Changes to a minibinder against a DUF4810 protein

A tryptophan on a loop of the target, flanked by binder methionines, was the most distinctive residue of the site. The target was a DUF4810 domain-containing protein from Aliidiomarina, and the binder had 70 residues arranged mainly in two helices. All structures and effects on binding were computed rather than measured, and may be mistaken.

Target sequence: MKRIIILACSLLLIAGCQSTPNTYYAWGNYEDALFANYHEPEAREEELTKYLNFLESTPRNNLRFGPGLFAEAGTFMLERGDVGRAIQFYELESANWPESKPLMETLITNLKARNMQAEESTHD

Starting binder: ISEEEMKKLKKLLEEYMKSNMKLAEAPMKAAAKALGVSSEEAEKEAKKVLKMMEKMFKSQMERVMKLMSQ

Computed backbone of the complex, before any changes:
């Protein structure tokens, strides 16, 4: 009975892994990175590092990075207070996905203005 | 940040999501058909990917709205 339950659980895990196909877009570990960011503080840094490394890679089979993945990296950086890297990722999203440009340009402009105000406040 | 600026940002986020989802739908179905899958299988796979994209964009919208409201 326990062996049958273990086999059934293993089959479910395999089917679950196959539910995220990279047939058109490359998604990497995005779902794991997002989940860990909210629900798994212990894995957050590891999954984020995997995600950022994935975005620096060349996807297999000439797949494009999915729309929004660079923007998600930017938002992860912004949540950590790294405004400079957030802007860089939003610029990458804008360069790779024209449909993203209106939002990305608005975010970049706002973040640059906020960053300049913060630097002026740190005057000697 | 004003309520007016937050409304404008929310509208931009919604348009960002809709534009990218609409753009991706037809090419995903065409790519799946070119690989030899049936029209029904191609539509089923595209629907799964579009659901993942919708979940991602909705999560991103909430987080961006929160961060920019600070």
């Amino acid at each position: 009975m326990k062996r049958i339950i273990i086999l059934a659980c293993s089959l479910l895990l395999i089917a679950g892994c196959q539910s995220t196909p990279n047939t058109y877009y490359a998604w990497g570990n995005y779902e794991d990175a997002l989940f860990a960011n909210y629900h798994e503080p212990e894995a957050r840094e590891e999954e984020l590092t995997k995600y950022l490394n994935f975005l620096e890679s060349t996807p297999r089979n000439n797949l494009r990075f999915g729309p929004g993945l660079f923007a998600e990296a930017g938002t992860f950086m912004l949540e950590r207070g790294d405004v400079g890297r957030a802007i860089q990722f939003y610029e990458l999203e804008s360069a790779n996905w024209p449909e993203s440009k209106p939002l990305m340009e608005t975010l970049i402009t706002n973040l640059k203005a906020r960053n300049m105000q913060a630097e002026e406040s740190t005057h000697d | 940040i004003s309520e007016e600026e937050m409304k404008k940002l929310k509208k931009l986020l919604e348009e960002y999501m809709k534009s990218n989802m609409k753009l991706a739908e037809a090419p995903m179905k065409a790519a799946a058909k070119a690989l030899g899958v049936s029209s029904e299988e191609a539509e089923k796979e595209a629907k799964k990917v579009l659901k993942m994209m919708e979940k991602m964009f909705k999560s991103q919208m909430e987080r961006v709205m929160k961060l920019m409201s600070q």

Each mutant was made from the best design so far, the incumbent, and compared with it. All changes were to the binder.

The first mutant had tyrosine in place of Gln60, a second-helix residue that hydrogen-bonded to target Glu72 and the backbone of Ala71. The change was predicted to weaken binding. Tyrosine kept the backbone bond and bonded to target Thr75 instead of Glu72, but the binder shifted, suggesting that the ring was too bulky for the original fit.

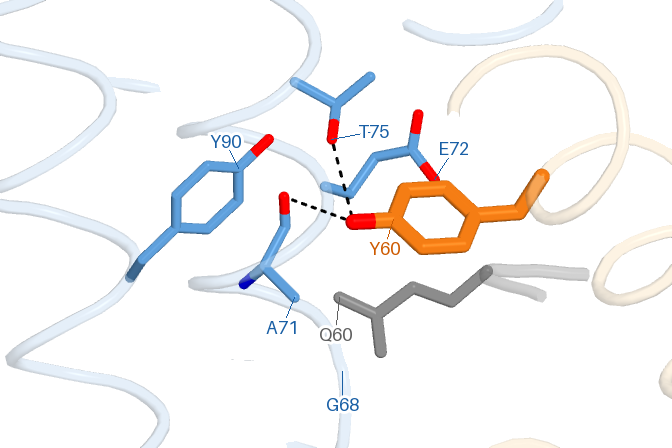
Tyrosine in place of Gln60 near target Ala71, Glu72 and Thr75, with the old side chain gray, the new one orange and target residues blue. These views use one predicted model apiece and draw its polar contacts as dashes; the text counts only contacts that most of the models share.

Next came arginine in place of Leu12 and leucine in place of Tyr16, both in the first helix. Leu12 had touched target Pro102 and Thr106, while Tyr16 lay against Ser100, Leu103 and Met104. Introducing the pair brought a large decline in predicted binding. No reliable complex emerged; added charge or lost aromatic bulk on this largely nonpolar patch could have been responsible.

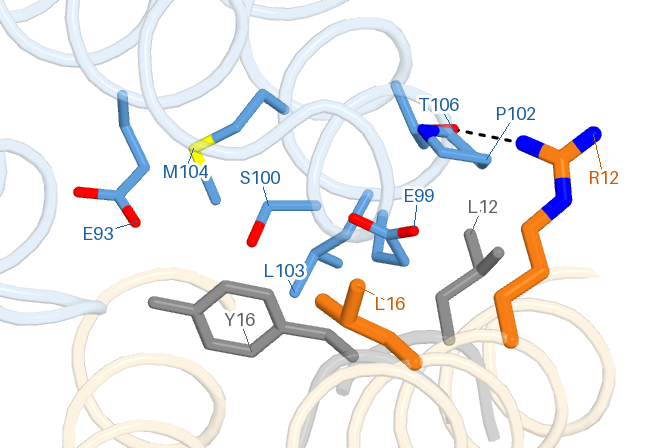
Arginine in place of Leu12 and leucine in place of Tyr16, near target Pro102, Leu103, Met104 and Thr106.

Alanine in place of Tyr16 was combined with asparagine in place of Ser19, which had rested on target Glu99. Carrying both, the binder was predicted to bind far worse than the incumbent. Its placement was again uncertain. A methyl group probably could not cover the tyrosine's patch, although the asparagine may have contributed.

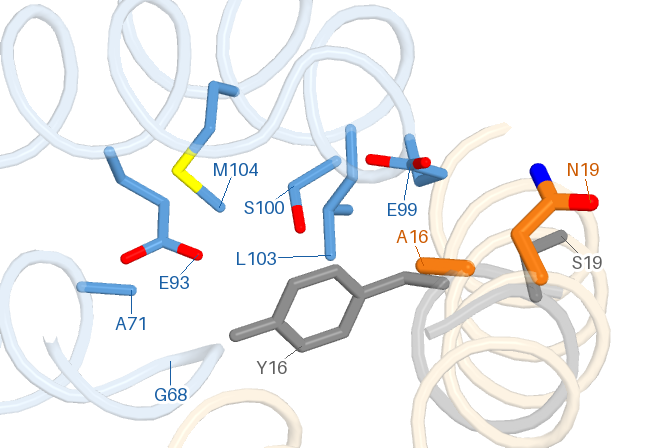
Alanine in place of Tyr16 and asparagine in place of Ser19, near target Glu99, Ser100, Leu103 and Met104.

Another mutant had phenylalanine in place of Asn20 and leucine in place of Phe57. Both original residues touched target Pro67, and Asn20 also hydrogen-bonded to Ser100. The changes weakened modelled binding. Phe20 met target Pro67 and Gly68 but could not form the hydrogen bond, and Leu57 made no lasting contact. Either loss might explain the result.

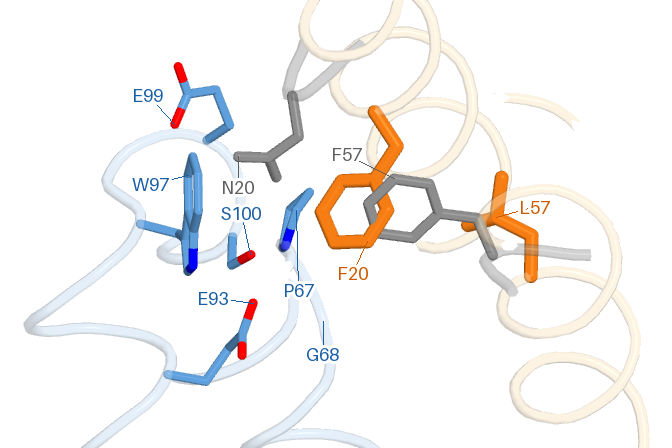
Phenylalanine in place of Asn20 and leucine in place of Phe57, near target Pro67, Gly68 and Ser100.

Asparagine in place of Gln60 shortened the side chain that bridged target Ala71 and Glu72. Introducing it produced a computed decline in binding. Asn60 bonded to target Glu72 and Thr75 but no longer reached Ala71, so length appeared to matter as well as the amide group.

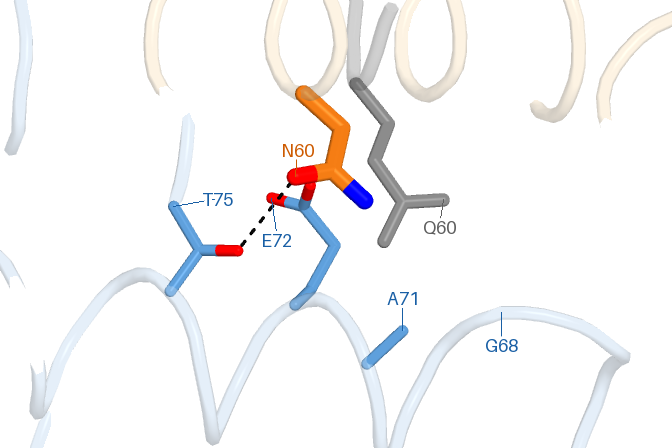
Asparagine in place of Gln60, near target Ala71, Glu72 and Thr75.

Arginine in place of Met56 altered a second-helix residue nestled among target Trp27, Tyr30, Gly68 and Glu72. With this change, the binder was expected to bind worse than the incumbent. Arg56 instead touched target Leu34 and formed a salt bridge with Glu31, and the binder moved. The charge pair apparently did not repay the loss of packing against the aromatic rings.

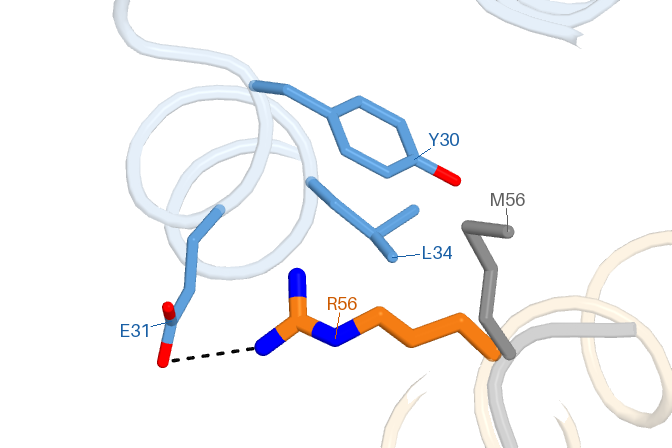
Arginine in place of Met56 near target Tyr30, Glu31 and Leu34, with the old binder superimposed on the new pose.

Late in the second helix, isoleucine in place of Leu67 changed the residue lying against target Leu78 and Glu79. This left predicted binding about the same, and the incumbent was kept. Ile67 preserved those contacts and added a backbone hydrogen bond to target Arg114. The spot seemed to accept either branching pattern.

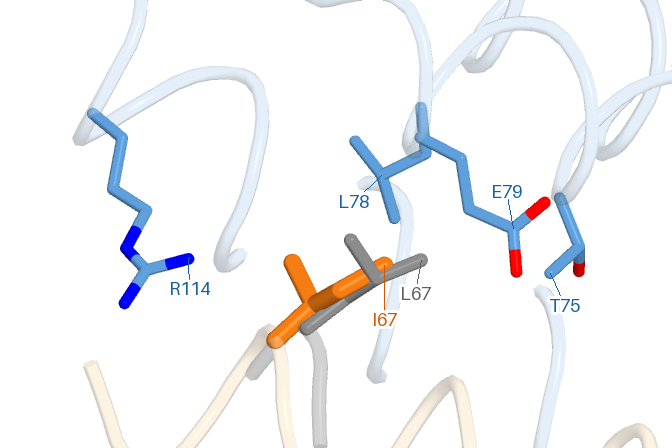
Isoleucine in place of Leu67, near target Leu78, Glu79 and Arg114.

Glutamine in place of Tyr16 and valine in place of Asn20 altered both residues that met target Ser100. Their introduction led to a steep decline in predicted binding. The model found no dependable arrangement, plausibly because the aromatic packing and the asparagine's hydrogen bond were removed together.

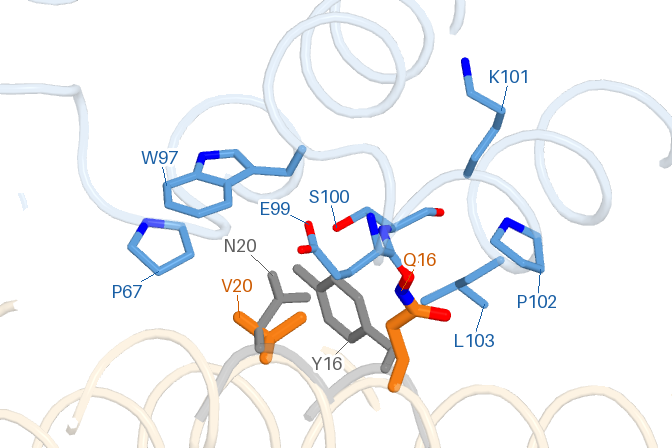
Glutamine in place of Tyr16 and valine in place of Asn20, near target Pro67, Ser100 and Leu103.

Lysine in place of Gln60 put a positive charge where the amide had bonded to target Ala71 and Glu72. Carrying it, the binder was predicted to bind worse than the incumbent. Lys60 formed a salt bridge with target Glu72 but left Ala71, and binder Met53 and Met56 lost target Trp27. None of the replacements at position 60 reproduced glutamine's original bonding, which may explain why each fell short.

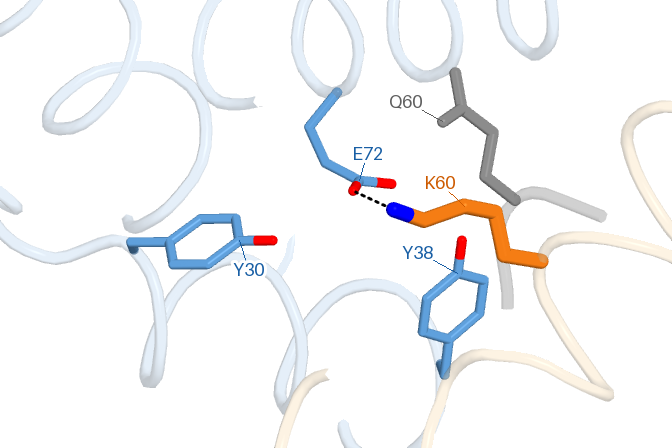
Lysine in place of Gln60 near target Tyr30, Tyr38 and Glu72, with the old binder superimposed on the new pose.

Aspartate in place of Tyr16 was paired with lysine in place of Ala24, a first-helix residue touching target Tyr25. The pair weakened computed binding. The binder shifted, Lys24 reached target Pro67 and Trp97, and Asp16 retained only Leu103 of the tyrosine's partners. A short, charged side chain probably covered that patch poorly, though its effect was not isolated.

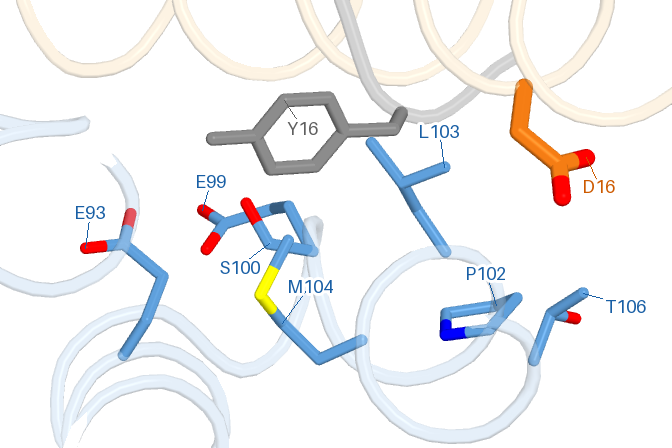
Aspartate in place of Tyr16, near target Ser100, Leu103 and Met104.

Glutamate in place of Pro27 changed a first-helix residue that had touched target Tyr24. Introducing it gave a large improvement in predicted binding, and this mutant became the incumbent. Glu27 hydrogen-bonded to target Tyr25 and formed a salt bridge with Arg64, while binder Ser59 gained a hydrogen bond to target Tyr38. The carboxylate likely satisfied polar groups that proline could not, and removing a proline may also have steadied the helix.

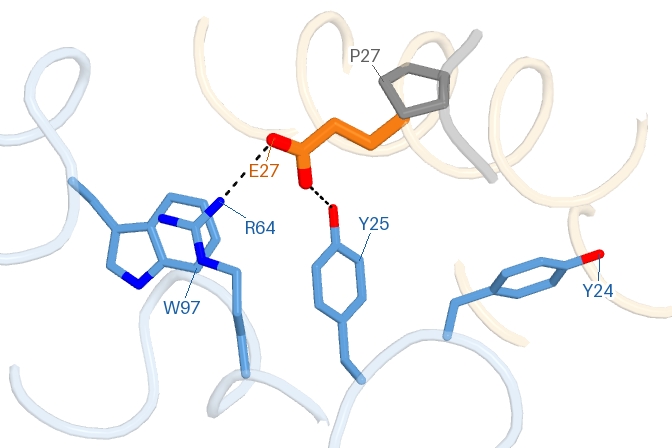
Glutamate in place of Pro27, near target Tyr24, Tyr25, Arg64 and Trp97.

The next mutant had proline in place of Tyr16, over target Leu103 and Met104, and valine in place of Ala42, a second-helix residue that grazed target Tyr24. Carrying these, the binder was expected to bind far worse than the incumbent. No trustworthy pose was obtained. Proline removed the aromatic ring and probably disturbed the helix, while the role of valine remained unknown.

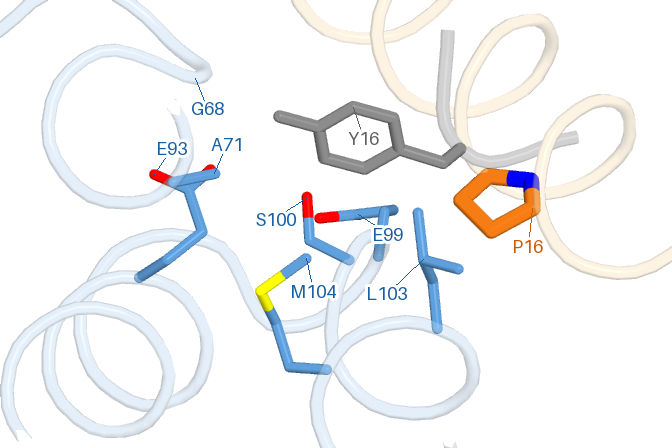
Proline in place of Tyr16, near target Ser100, Leu103 and Met104.

In the second helix, arginine in place of Lys44 accompanied leucine in place of Met52. Lys44 had no persistent target contact, whereas Met52 by then touched target Trp27, Tyr30 and Glu31. The changes strengthened predicted binding, and both were carried forward. Leu52 kept those partners and added target Pro21, while Arg44 stayed out of contact. Better nonpolar packing by leucine was a plausible cause, but it was not tested alone.

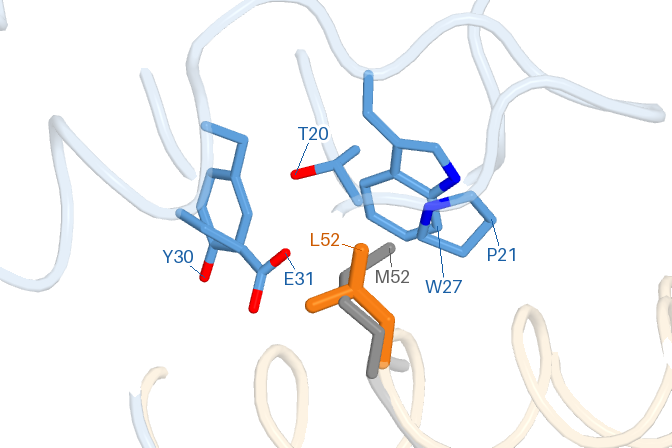
Leucine in place of Met52, near target Pro21, Trp27, Tyr30 and Glu31.

Phenylalanine in place of Leu9, which brushed target Leu103 and Leu107 from the first helix, came with arginine in place of Asn20, the partner of target Ser100. Introducing them caused a large decline in modelled binding. Phe9 packed against target Leu103, Thr106 and Leu107, and Arg20 traded the Ser100 bond for a salt bridge with Glu99. Binder Leu12, Tyr16 and Ser19 all lost contacts, suggesting that the larger side chains unsettled the helix's fit.

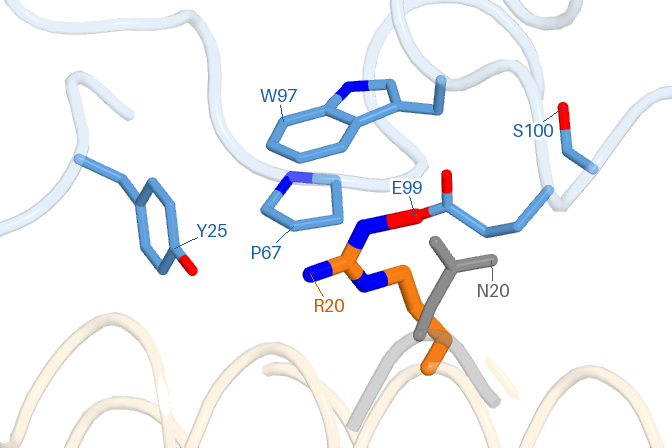
Arginine in place of Asn20, near target Pro67, Trp97, Glu99 and Ser100.

Glutamine in place of the lightly engaged Leu9 was tested with phenylalanine in place of Leu13, which touched target Leu103. With both, the binder was predicted to bind much like the incumbent, which was retained. Gln9 touched target Leu107 and hydrogen-bonded to Asn110, and Phe13 kept Leu103. Losses elsewhere, including a salt bridge from binder Lys55 to target Glu31, may have offset the gains.

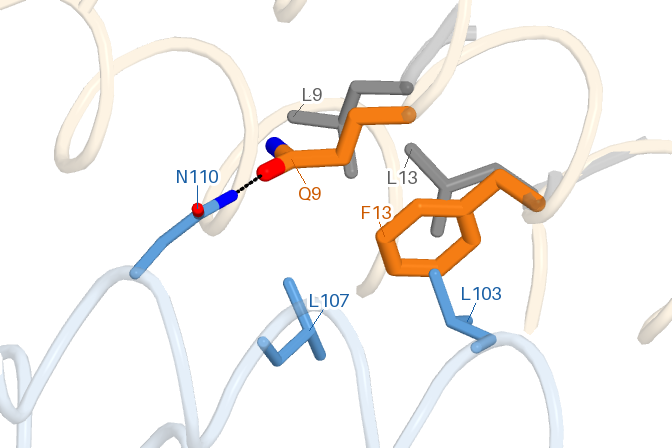
Glutamine in place of Leu9 and phenylalanine in place of Leu13, near target Leu103, Leu107 and Asn110.

Glutamate in place of Ile1, at the binder's tip just touching target Arg114, was combined with isoleucine in place of Met53, which lay against target Tyr25, Trp27 and Pro67. The pair was predicted to weaken binding. Glu1 made no stable contact, and Ile53 lost target Tyr25, perhaps because it lacked methionine's reach.

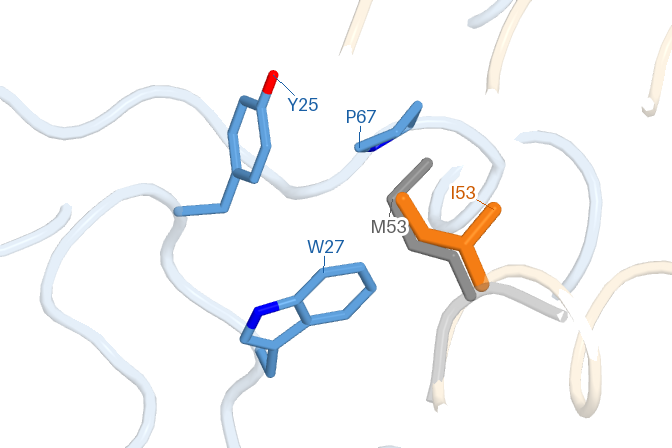
Isoleucine in place of Met53, near target Tyr25, Trp27 and Pro67.

Methionine in place of Ile1, beside target Arg114, came with isoleucine in place of Ala46, a second-helix residue that only skimmed target Tyr24. Introducing them yielded a computed improvement in binding, and both entered the incumbent. Met1 stayed marginal, but Ile46 packed against target Tyr24, as did binder Ala32. Fuller coverage of that ring was a likely explanation, although the changes were not separated.

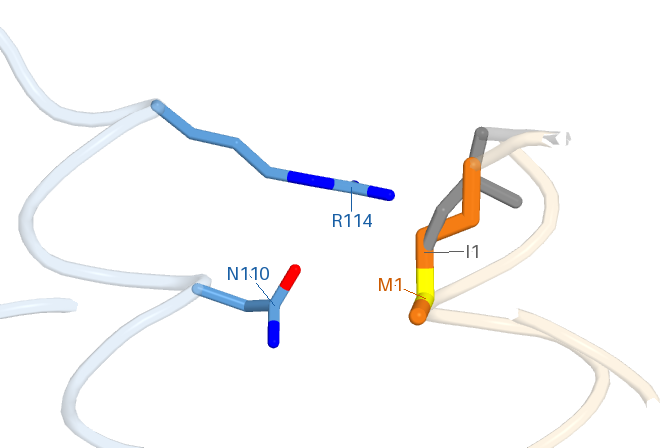
Methionine in place of Ile1, near target Asn110 and Arg114.

Aspartate in place of Asn20 and glutamate in place of Met53 added negative charges to positions that both touched target Pro67. Carrying them, the binder was predicted to bind worse than the incumbent. Asp20 lost the bond to target Ser100 and sat near the like-charged Glu99, while Glu53 kept only target Trp27. Repulsion and reduced nonpolar packing may both have contributed.

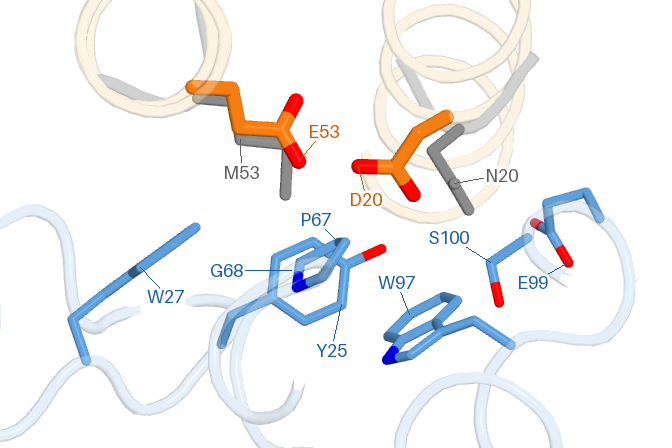
Aspartate in place of Asn20 and glutamate in place of Met53, near target Tyr25, Trp27, Pro67, Glu99 and Ser100.

The best design overall carried Met1, Glu27, Arg44, Ile46 and Leu52. It was predicted to bind far better than the starting binder, with a confidently modelled interface.

Final binder: MSEEEMKKLKKLLEEYMKSNMKLAEAEMKAAAKALGVSSEEAEREIKKVLKLMEKMFKSQMERVMKLMSQ

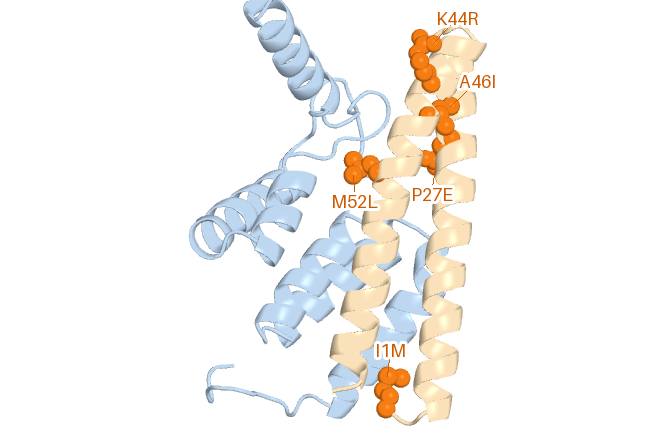
The whole final complex, with the target pale blue, the binder pale orange and side chains that differ from the start as orange spheres.

Against this target, the predictions favored an acidic side chain at binder position 27, facing target Tyr25 and Arg64; this was the only gain traced to a single change. They also favored nonpolar cover for the target's aromatic loop residues, with binder Ile46 on Tyr24 and binder Leu52, Met53 and Met56 around Trp27. Binder Gln60 suited target Ala71 and Glu72 better than the shorter, bulkier or charged alternatives. Binder Tyr16 over target Leu103 and Met104, and binder Asn20 beside target Ser100, appeared worth keeping, although neither was changed alone. Position 67 accepted leucine or isoleucine. The predictions argued against replacing the ring at position 16, adding bulk or charge at 20, and charging 53 or 56, since a new salt bridge did not appear to compensate for disturbed packing.